Designing a minibinder against a Leviviricetes coat protein

The target is a coat protein from Leviviricetes.

Target sequence: MSLIVTRSDGTTDITFALVNQVGTQKNFGNAAAGLVEPEQITLQSFLRPTGAKGSDRYLLKASKTFVEDATGNNITVSAKLELVYPRSAETGLLTSFKDQIAFIKSLLSAANIATMAAGGLPDGDNHVDTFNPA

Starting minibinder: SYNDYYKGMTPENKAVLARIFDANQQVEHVPQELMDEARRLQNALPGMSSEEKMAALEDLLEKLEEALRRERQ

Predicted complex (target, then binder):
Amino acid sequence: MSLIVTRSDGTTDITFALVNQVGTQKNFGNAAAGLVEPEQITLQSFLRPTGAKGSDRYLLKASKTFVEDATGNNITVSAKLELVYPRSAETGLLTSFKDQIAFIKSLLSAANIATMAAGGLPDGDNHVDTFNPA
Amino acid sequence: SYNDYYKGMTPENKAVLARIFDANQQVEHVPQELMDEARRLQNALPGMSSEEKMAALEDLLEKLEEALRRERQ
């Protein structure tokens, strides 16, 4: 099993191969990345038992580890999203779930990403229609 | 192109590989000799039996965990 996702250039597709699965956690790796500089995707679900109240939770994580040649220091960049979906028949619930995801996507403008890279909070007034991290 | 070192790994080999990745994300500094060893292992893994892969992967994991323990003292 594998995942295909696209780099921030919008054109380079990367295949992440399944490394292992522990329960509902699936760990994927980019085989082109070196053994001590892994690039990974983790997908996990935390489902309530059938009939139980509460919410299901989902974890989506991507990460890349670098080893600096001059120092041997490890540095890791990552993005992690935890999603929560209530077990409810409420009308419009799915639409609201999509909306919360879309709000987070809108915050990930190129300007806001640059602000975070400089150590700032990404609260700029960036009304953009599309995700563009480059 | 893909590195070939995933090829031929058993589920048990891959479980150790996942632990190597987790340990590597926690280590702040990888000693140069360990980095060189890992690169050699990456190239050697496709030619190993599953038993040889397991031993080599567990050895690398142990060394990464040792490096991590030293950092936390």

All structures and binding effects described here are computed, not measured.

Problem: The first round makes N24M in the binder's first helix. How does it compare with the starting design?

Solution: Predicted affinity rises, and this design becomes the incumbent. Asn24 hydrogen-bonded through its side chain to the target's Asn74 and Val36 backbone. Met24 gives up those bonds but keeps a backbone bond to Asn74 and lies against both Val36 and Pro38. A flexible, nonpolar chain probably suits this hydrophobic patch.

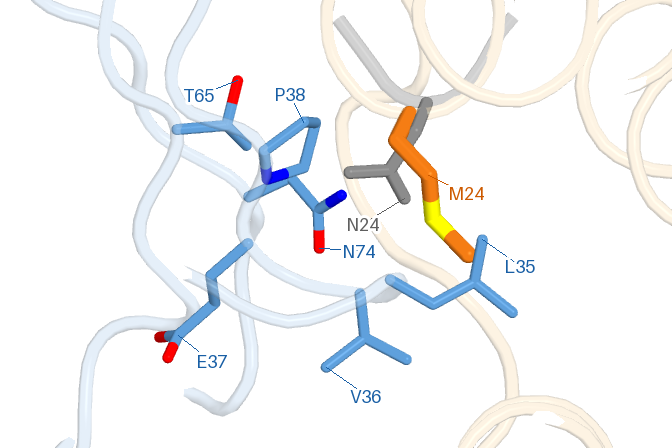
N24M near target Val36, Pro38 and Asn74, with the old side chain gray, the new one orange and target residues blue. Each close-up shows one of several predicted models, with close polar atoms joined by dashes; the description keeps to bonds found in a majority of the models.

Problem: What does Y6Q, in the binder's opening loop, do to the incumbent?

Solution: The calculation disfavors it, so Tyr6 stays. The ring covered the target's Ala17, Val19 and Ala31, a nonpolar surface that a slim, polar glutamine seems ill suited to. The mutant cannot be placed reliably on the target, so its contacts are unknown.

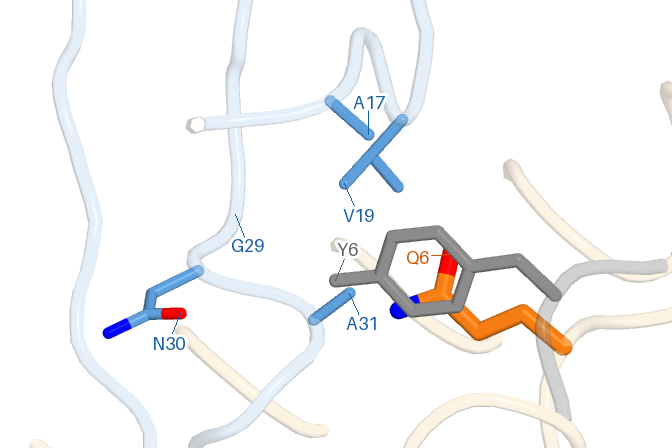
Y6Q with target Ala17, Val19 and Ala31.

Problem: Q42N shortens a side chain in the second helix by one carbon. Does that matter?

Solution: Predicted affinity rises sharply, and the mutation is kept. Like the glutamine, Asn42 touches the target's Leu35 and hydrogen-bonds to its backbone, though it no longer reaches Gly34. The binder's Leu17 and Ile20 now meet that leucine too, suggesting that the shorter amide draws it deeper between the helices.

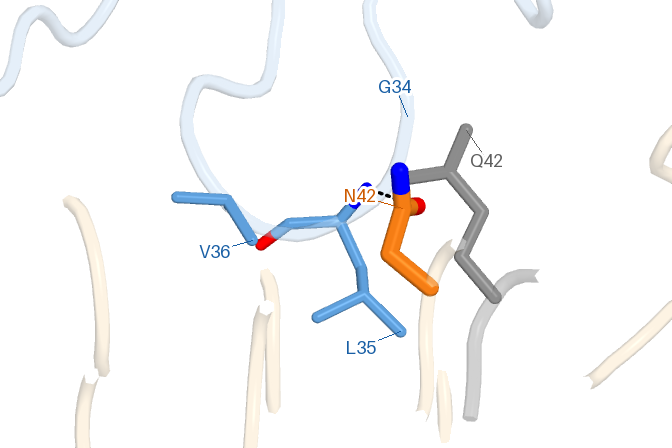
Q42N beside target Gly34 and Leu35.

Problem: How do K14L and F21M, both in the first helix, fare together?

Solution: The pair is favored by the calculation and joins the incumbent. Leu14 rests on the target's Val19 as the lysine did, but without bringing a charge to it. Met21 keeps the phenylalanine's partners, the target's Val19, Leu35, Pro38 and Gln40, and may mold to them more easily. Neither mutation can be credited alone.

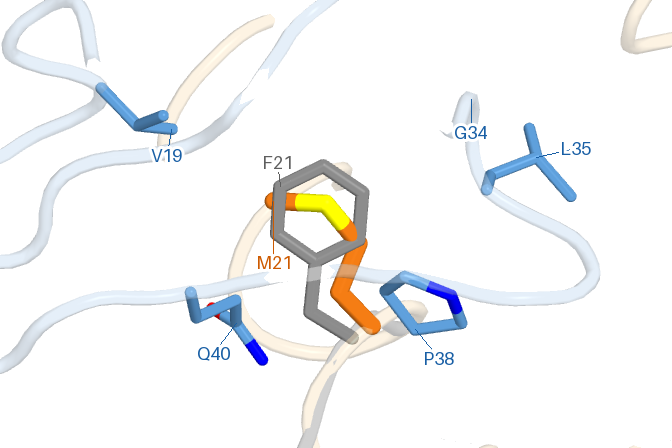
F21M among target Val19, Leu35, Pro38 and Gln40.

Problem: What happens with Y6R in the opening loop?

Solution: It is predicted to be very damaging and is dropped. Arg6 leaves the tyrosine's patch on the target, Ala17, Val19, Gly29 and Ala31, and only grazes Met1 and Leu18. The binder's Tyr5 shifts onto part of the vacated surface, evidently without making up for the missing ring.

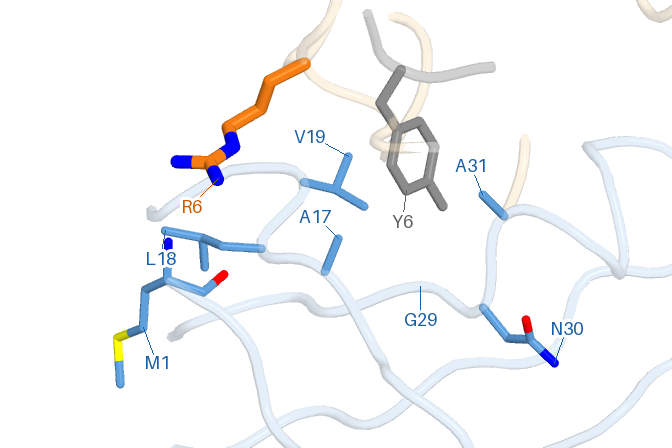
Y6R with target Met1, Ala17, Leu18, Val19, Gly29 and Ala31.

Problem: This round tries N42G in the second helix. What follows?

Solution: Predicted affinity falls steeply, and Asn42 is retained. Glycine has no side chain to bond to the target's Leu35 backbone, and the binder's Met21 also loses touch with that leucine. Glycine tends to weaken helices, which may add to the cost.

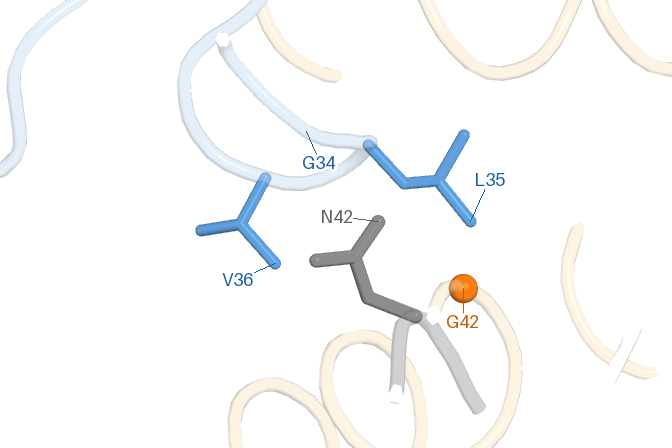
N42G next to target Leu35.

Problem: A18V and L45Y enlarge a side chain in the first and second helices. What is their joint effect?

Solution: The calculation strongly disfavors them, and both are discarded. Val18 meets the target's Val19 and Asn27, where alanine only skimmed the surface, while Tyr45 loses the leucine's faint contact with target Leu35. The binder's Ile20 and Met21 part from target Leu35 and Val19, respectively. Added bulk may pry the interface open, but either mutation could be responsible.

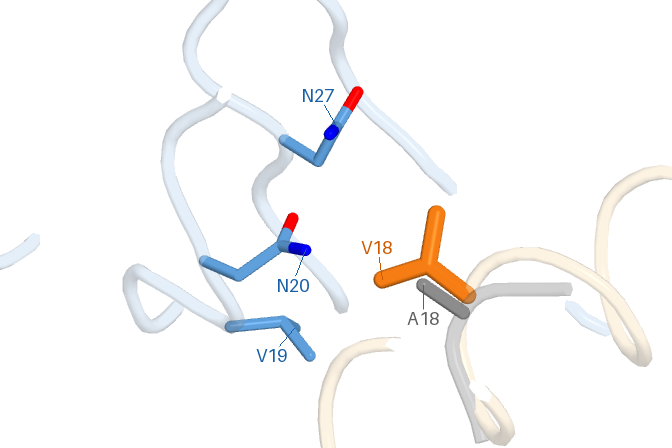
A18V with target Val19, Asn20 and Asn27.

Problem: How does the first helix take M24W?

Solution: Predicted affinity drops far below the incumbent's, so methionine remains. Met24 lay against the target's Pro38, with its backbone bonded to Asn74. The tryptophan design yields no trustworthy complex, so it is only a guess that the rigid double ring is too large here.

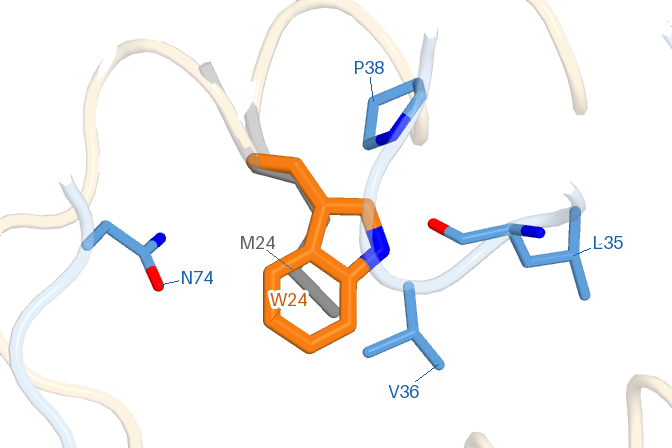
M24W near target Val36, Pro38 and Asn74.

Problem: N42T puts a different small polar residue in the second helix. What is the result?

Solution: The mutation is predicted to be highly damaging and is set aside. Thr42 merely brushes the target's Gly34 and Leu35, the hydrogen bond disappears, and the binder's Ile20 and Met21 let go of that leucine. The site appears to need an amide, with asparagine offering the better reach.

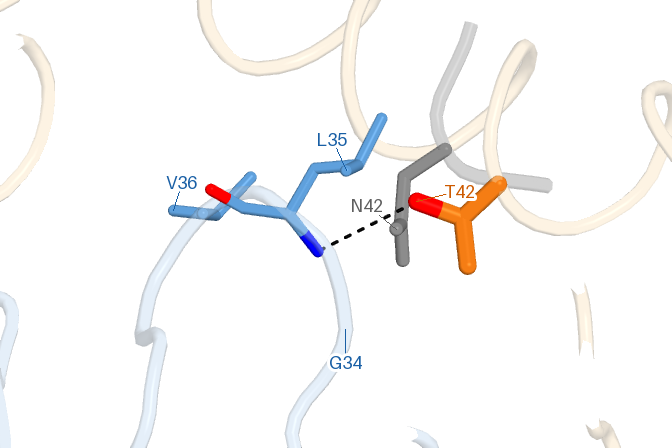
N42T beside target Gly34 and Leu35.

Problem: What comes of combining A15D and A18G in the first helix?

Solution: Predicted affinity holds about level, and the incumbent stands. Asp15 turns a marginal contact with the target's Asn20 into a hydrogen bond, while Gly18, like alanine, stays at the fringe of Val19 and Asn20. A gain and a loss may cancel, or neither may matter much.

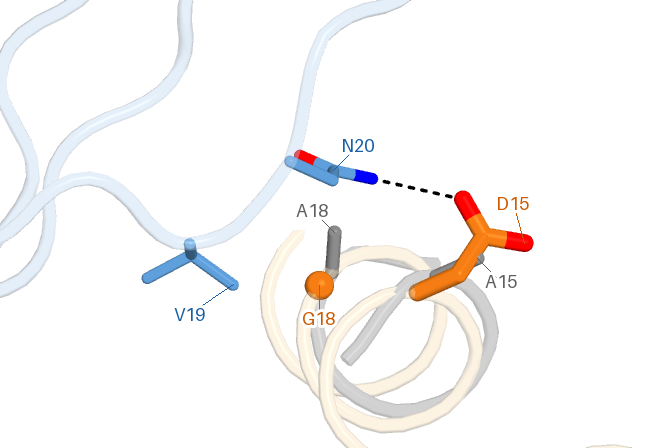
A15D and A18G with target Val19 and Asn20.

Problem: L14I swaps one isomer for another in the first helix. Can the calculation tell them apart?

Solution: It can, and it heavily disfavors isoleucine, so Leu14 stays. Both touch the target's Val19, but with Ile14 the binder's Tyr6 loses that valine and Met21 loses target Gln40. Branching close to the backbone may unsettle the neighbors, although the contacts only partly explain so large a fall.

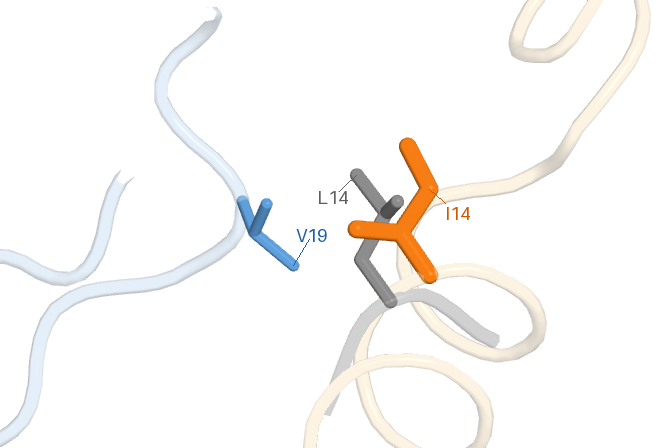
L14I against target Val19.

Problem: How does the binder respond to L17F in the first helix with L57V in the third?

Solution: Predicted affinity falls, and neither is kept. Phe17 still touches the target's Leu35, while the shorter Val57 loses a slight contact with it. The pocket around that leucine may be less well shaped, but the contacts do not single out a cause.

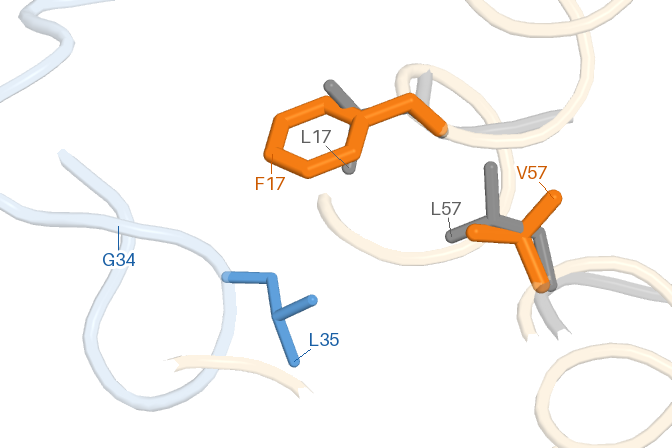
L17F and L57V around target Gly34 and Leu35.

Problem: This round pairs A15D with E28R, in the loop after the first helix. How do they fare?

Solution: They are predicted to be advantageous, and both enter the incumbent. Asp15 again bonds to the target's Asn20, and Arg28 preserves the glutamate's backbone-to-backbone bond with Asn74. Nearby, the binder's Val27 and His29 gain contacts with target Asn74 and Gly72, respectively. The loop may be better seated, but those contacts also appear in disfavored designs, and neither mutation is tested alone.

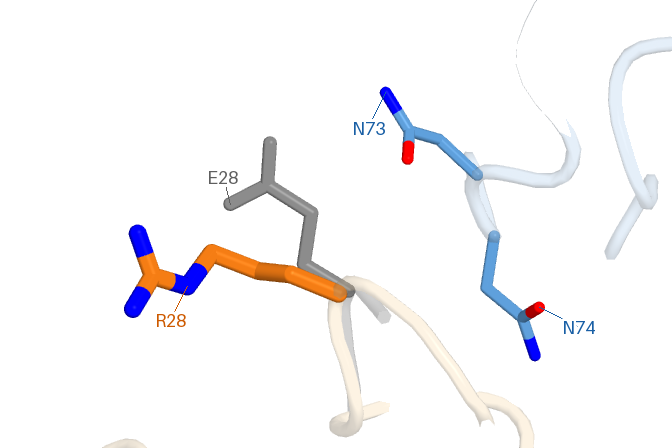
E28R alongside target Asn73 and Asn74.

Problem: What do Y6D in the opening loop and L60Q in the third helix do together?

Solution: Predicted affinity plunges, and the incumbent is unchanged. Asp6 abandons the tyrosine's nonpolar patch, and Gln60 loses a light touch on the target's Leu35. The fall fits the earlier losses at position 6, though a polar residue facing the binder's core could also contribute.

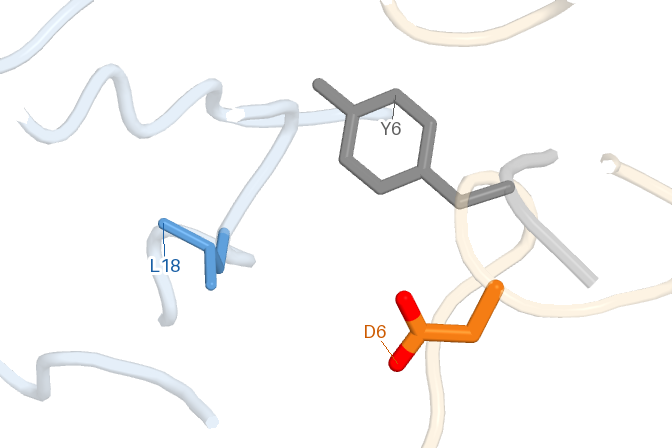
Y6D with target Leu18, the old binder laid onto the new pose.

Problem: D22Q removes a charge from the first helix. What changes?

Solution: The mutation is predicted to be tolerated, without displacing the incumbent. Aspartate and glutamine both hardly reach the target's Gln40, so the position seems peripheral. A new bond from the binder's Met21 backbone to that residue brings no clear benefit.

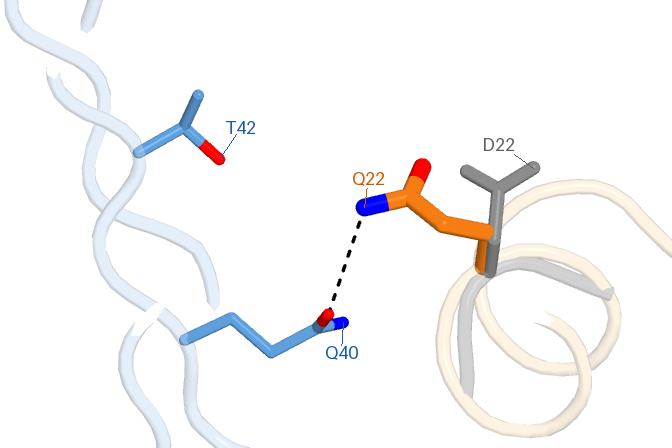
D22Q near target Gln40 and Thr42.

Problem: How does M24L in the first helix fare with A38Y in the second?

Solution: The calculation comes down strongly against the pair, which is dropped. No dependable binding arrangement emerges. Leucine may fit the target's Pro38 less well than methionine, or tyrosine may crowd target Leu35 and Val36, which Ala38 sat beside. The two possibilities cannot be separated.

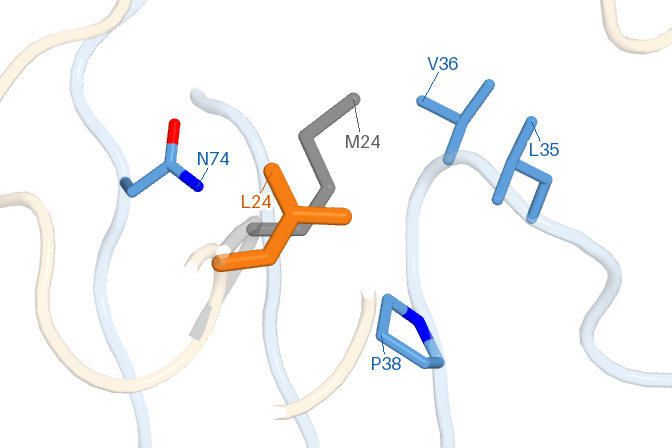
M24L with target Val36, Pro38 and Asn74.

Problem: What follows from L17W in the first helix and R39G in the second?

Solution: Together they are predicted to be severely damaging and are not adopted. Trp17 still meets the target's Leu35, but the binder's Met21 no longer does, perhaps crowded out. Gly39 gives up most of the arginine's contact with target Val36 and may loosen its helix. Either could account for the loss.

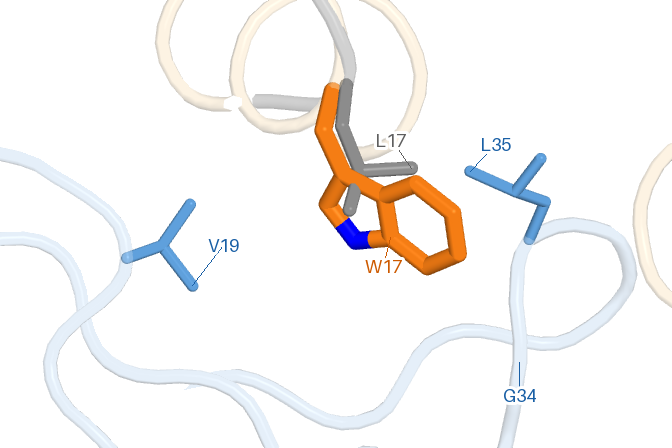
L17W beside target Val19, Gly34 and Leu35.

Problem: Q25I makes the end of the first helix more hydrophobic. What is the effect?

Solution: Predicted affinity is essentially unmoved, so Gln25 stays. It lay against the target's Thr76 and bonded to it through its own backbone, whereas isoleucine sits loosely among Pro38, Gln40, Ser63, Thr65 and Thr76. The glutamine's partners vary between designs, suggesting that none is essential.

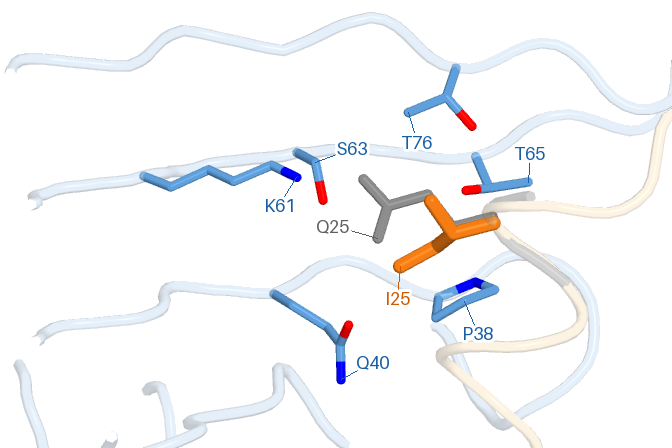
Q25I among target Pro38, Gln40, Ser63, Thr65 and Thr76.

Problem: How does R28Y, in the loop after the first helix, compare?

Solution: The calculation finds it roughly neutral, and Arg28 is kept. Tyr28 leans on the target's Asn73 and hydrogen-bonds to it, while retaining the backbone bond to Asn74. That shared backbone pairing may matter more than the extra side-chain contacts.

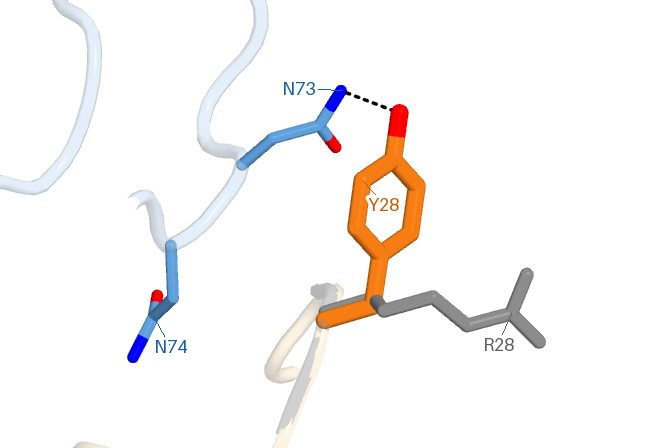
R28Y with target Asn73 and Asn74.

The best design carries K14L, A15D, F21M, N24M, E28R and Q42N. The calculation favors it over the start by a wide margin and models its interface confidently.

Final sequence: SYNDYYKGMTPENLDVLARIMDAMQQVRHVPQELMDEARRLNNALPGMSSEEKMAALEDLLEKLEEALRRERQ

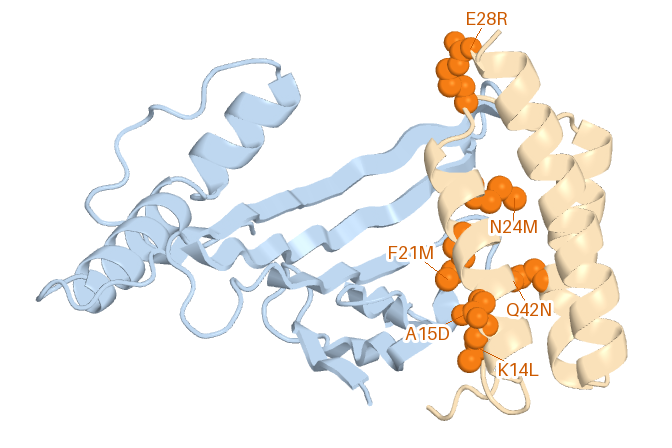
The final complex, target pale blue and binder pale orange, with side chains that differ from the start as orange spheres.

Against this target, the predictions favor a binder that encloses the target's Leu35, using nonpolar side chains at 17, 20 and 21 and an asparagine at 42 that bonds to the leucine's backbone. They favor tyrosine at 6 and leucine at 14 over the patch around target Val19, and a flexible methionine at 24 against target Pro38. The binder loop at 27 to 29 runs along target Gly72 to Asn74, held partly by backbone bonds, and Asp15 meets target Asn20. Positions 22, 25 and 28 show some latitude.

The predictions disfavor polar or charged replacements for the binder's Tyr6, isoleucine at 14, tryptophan at 24, and glycine or threonine at 42. Added bulk around the target's Leu35 also looks risky, though it is tested only alongside other mutations.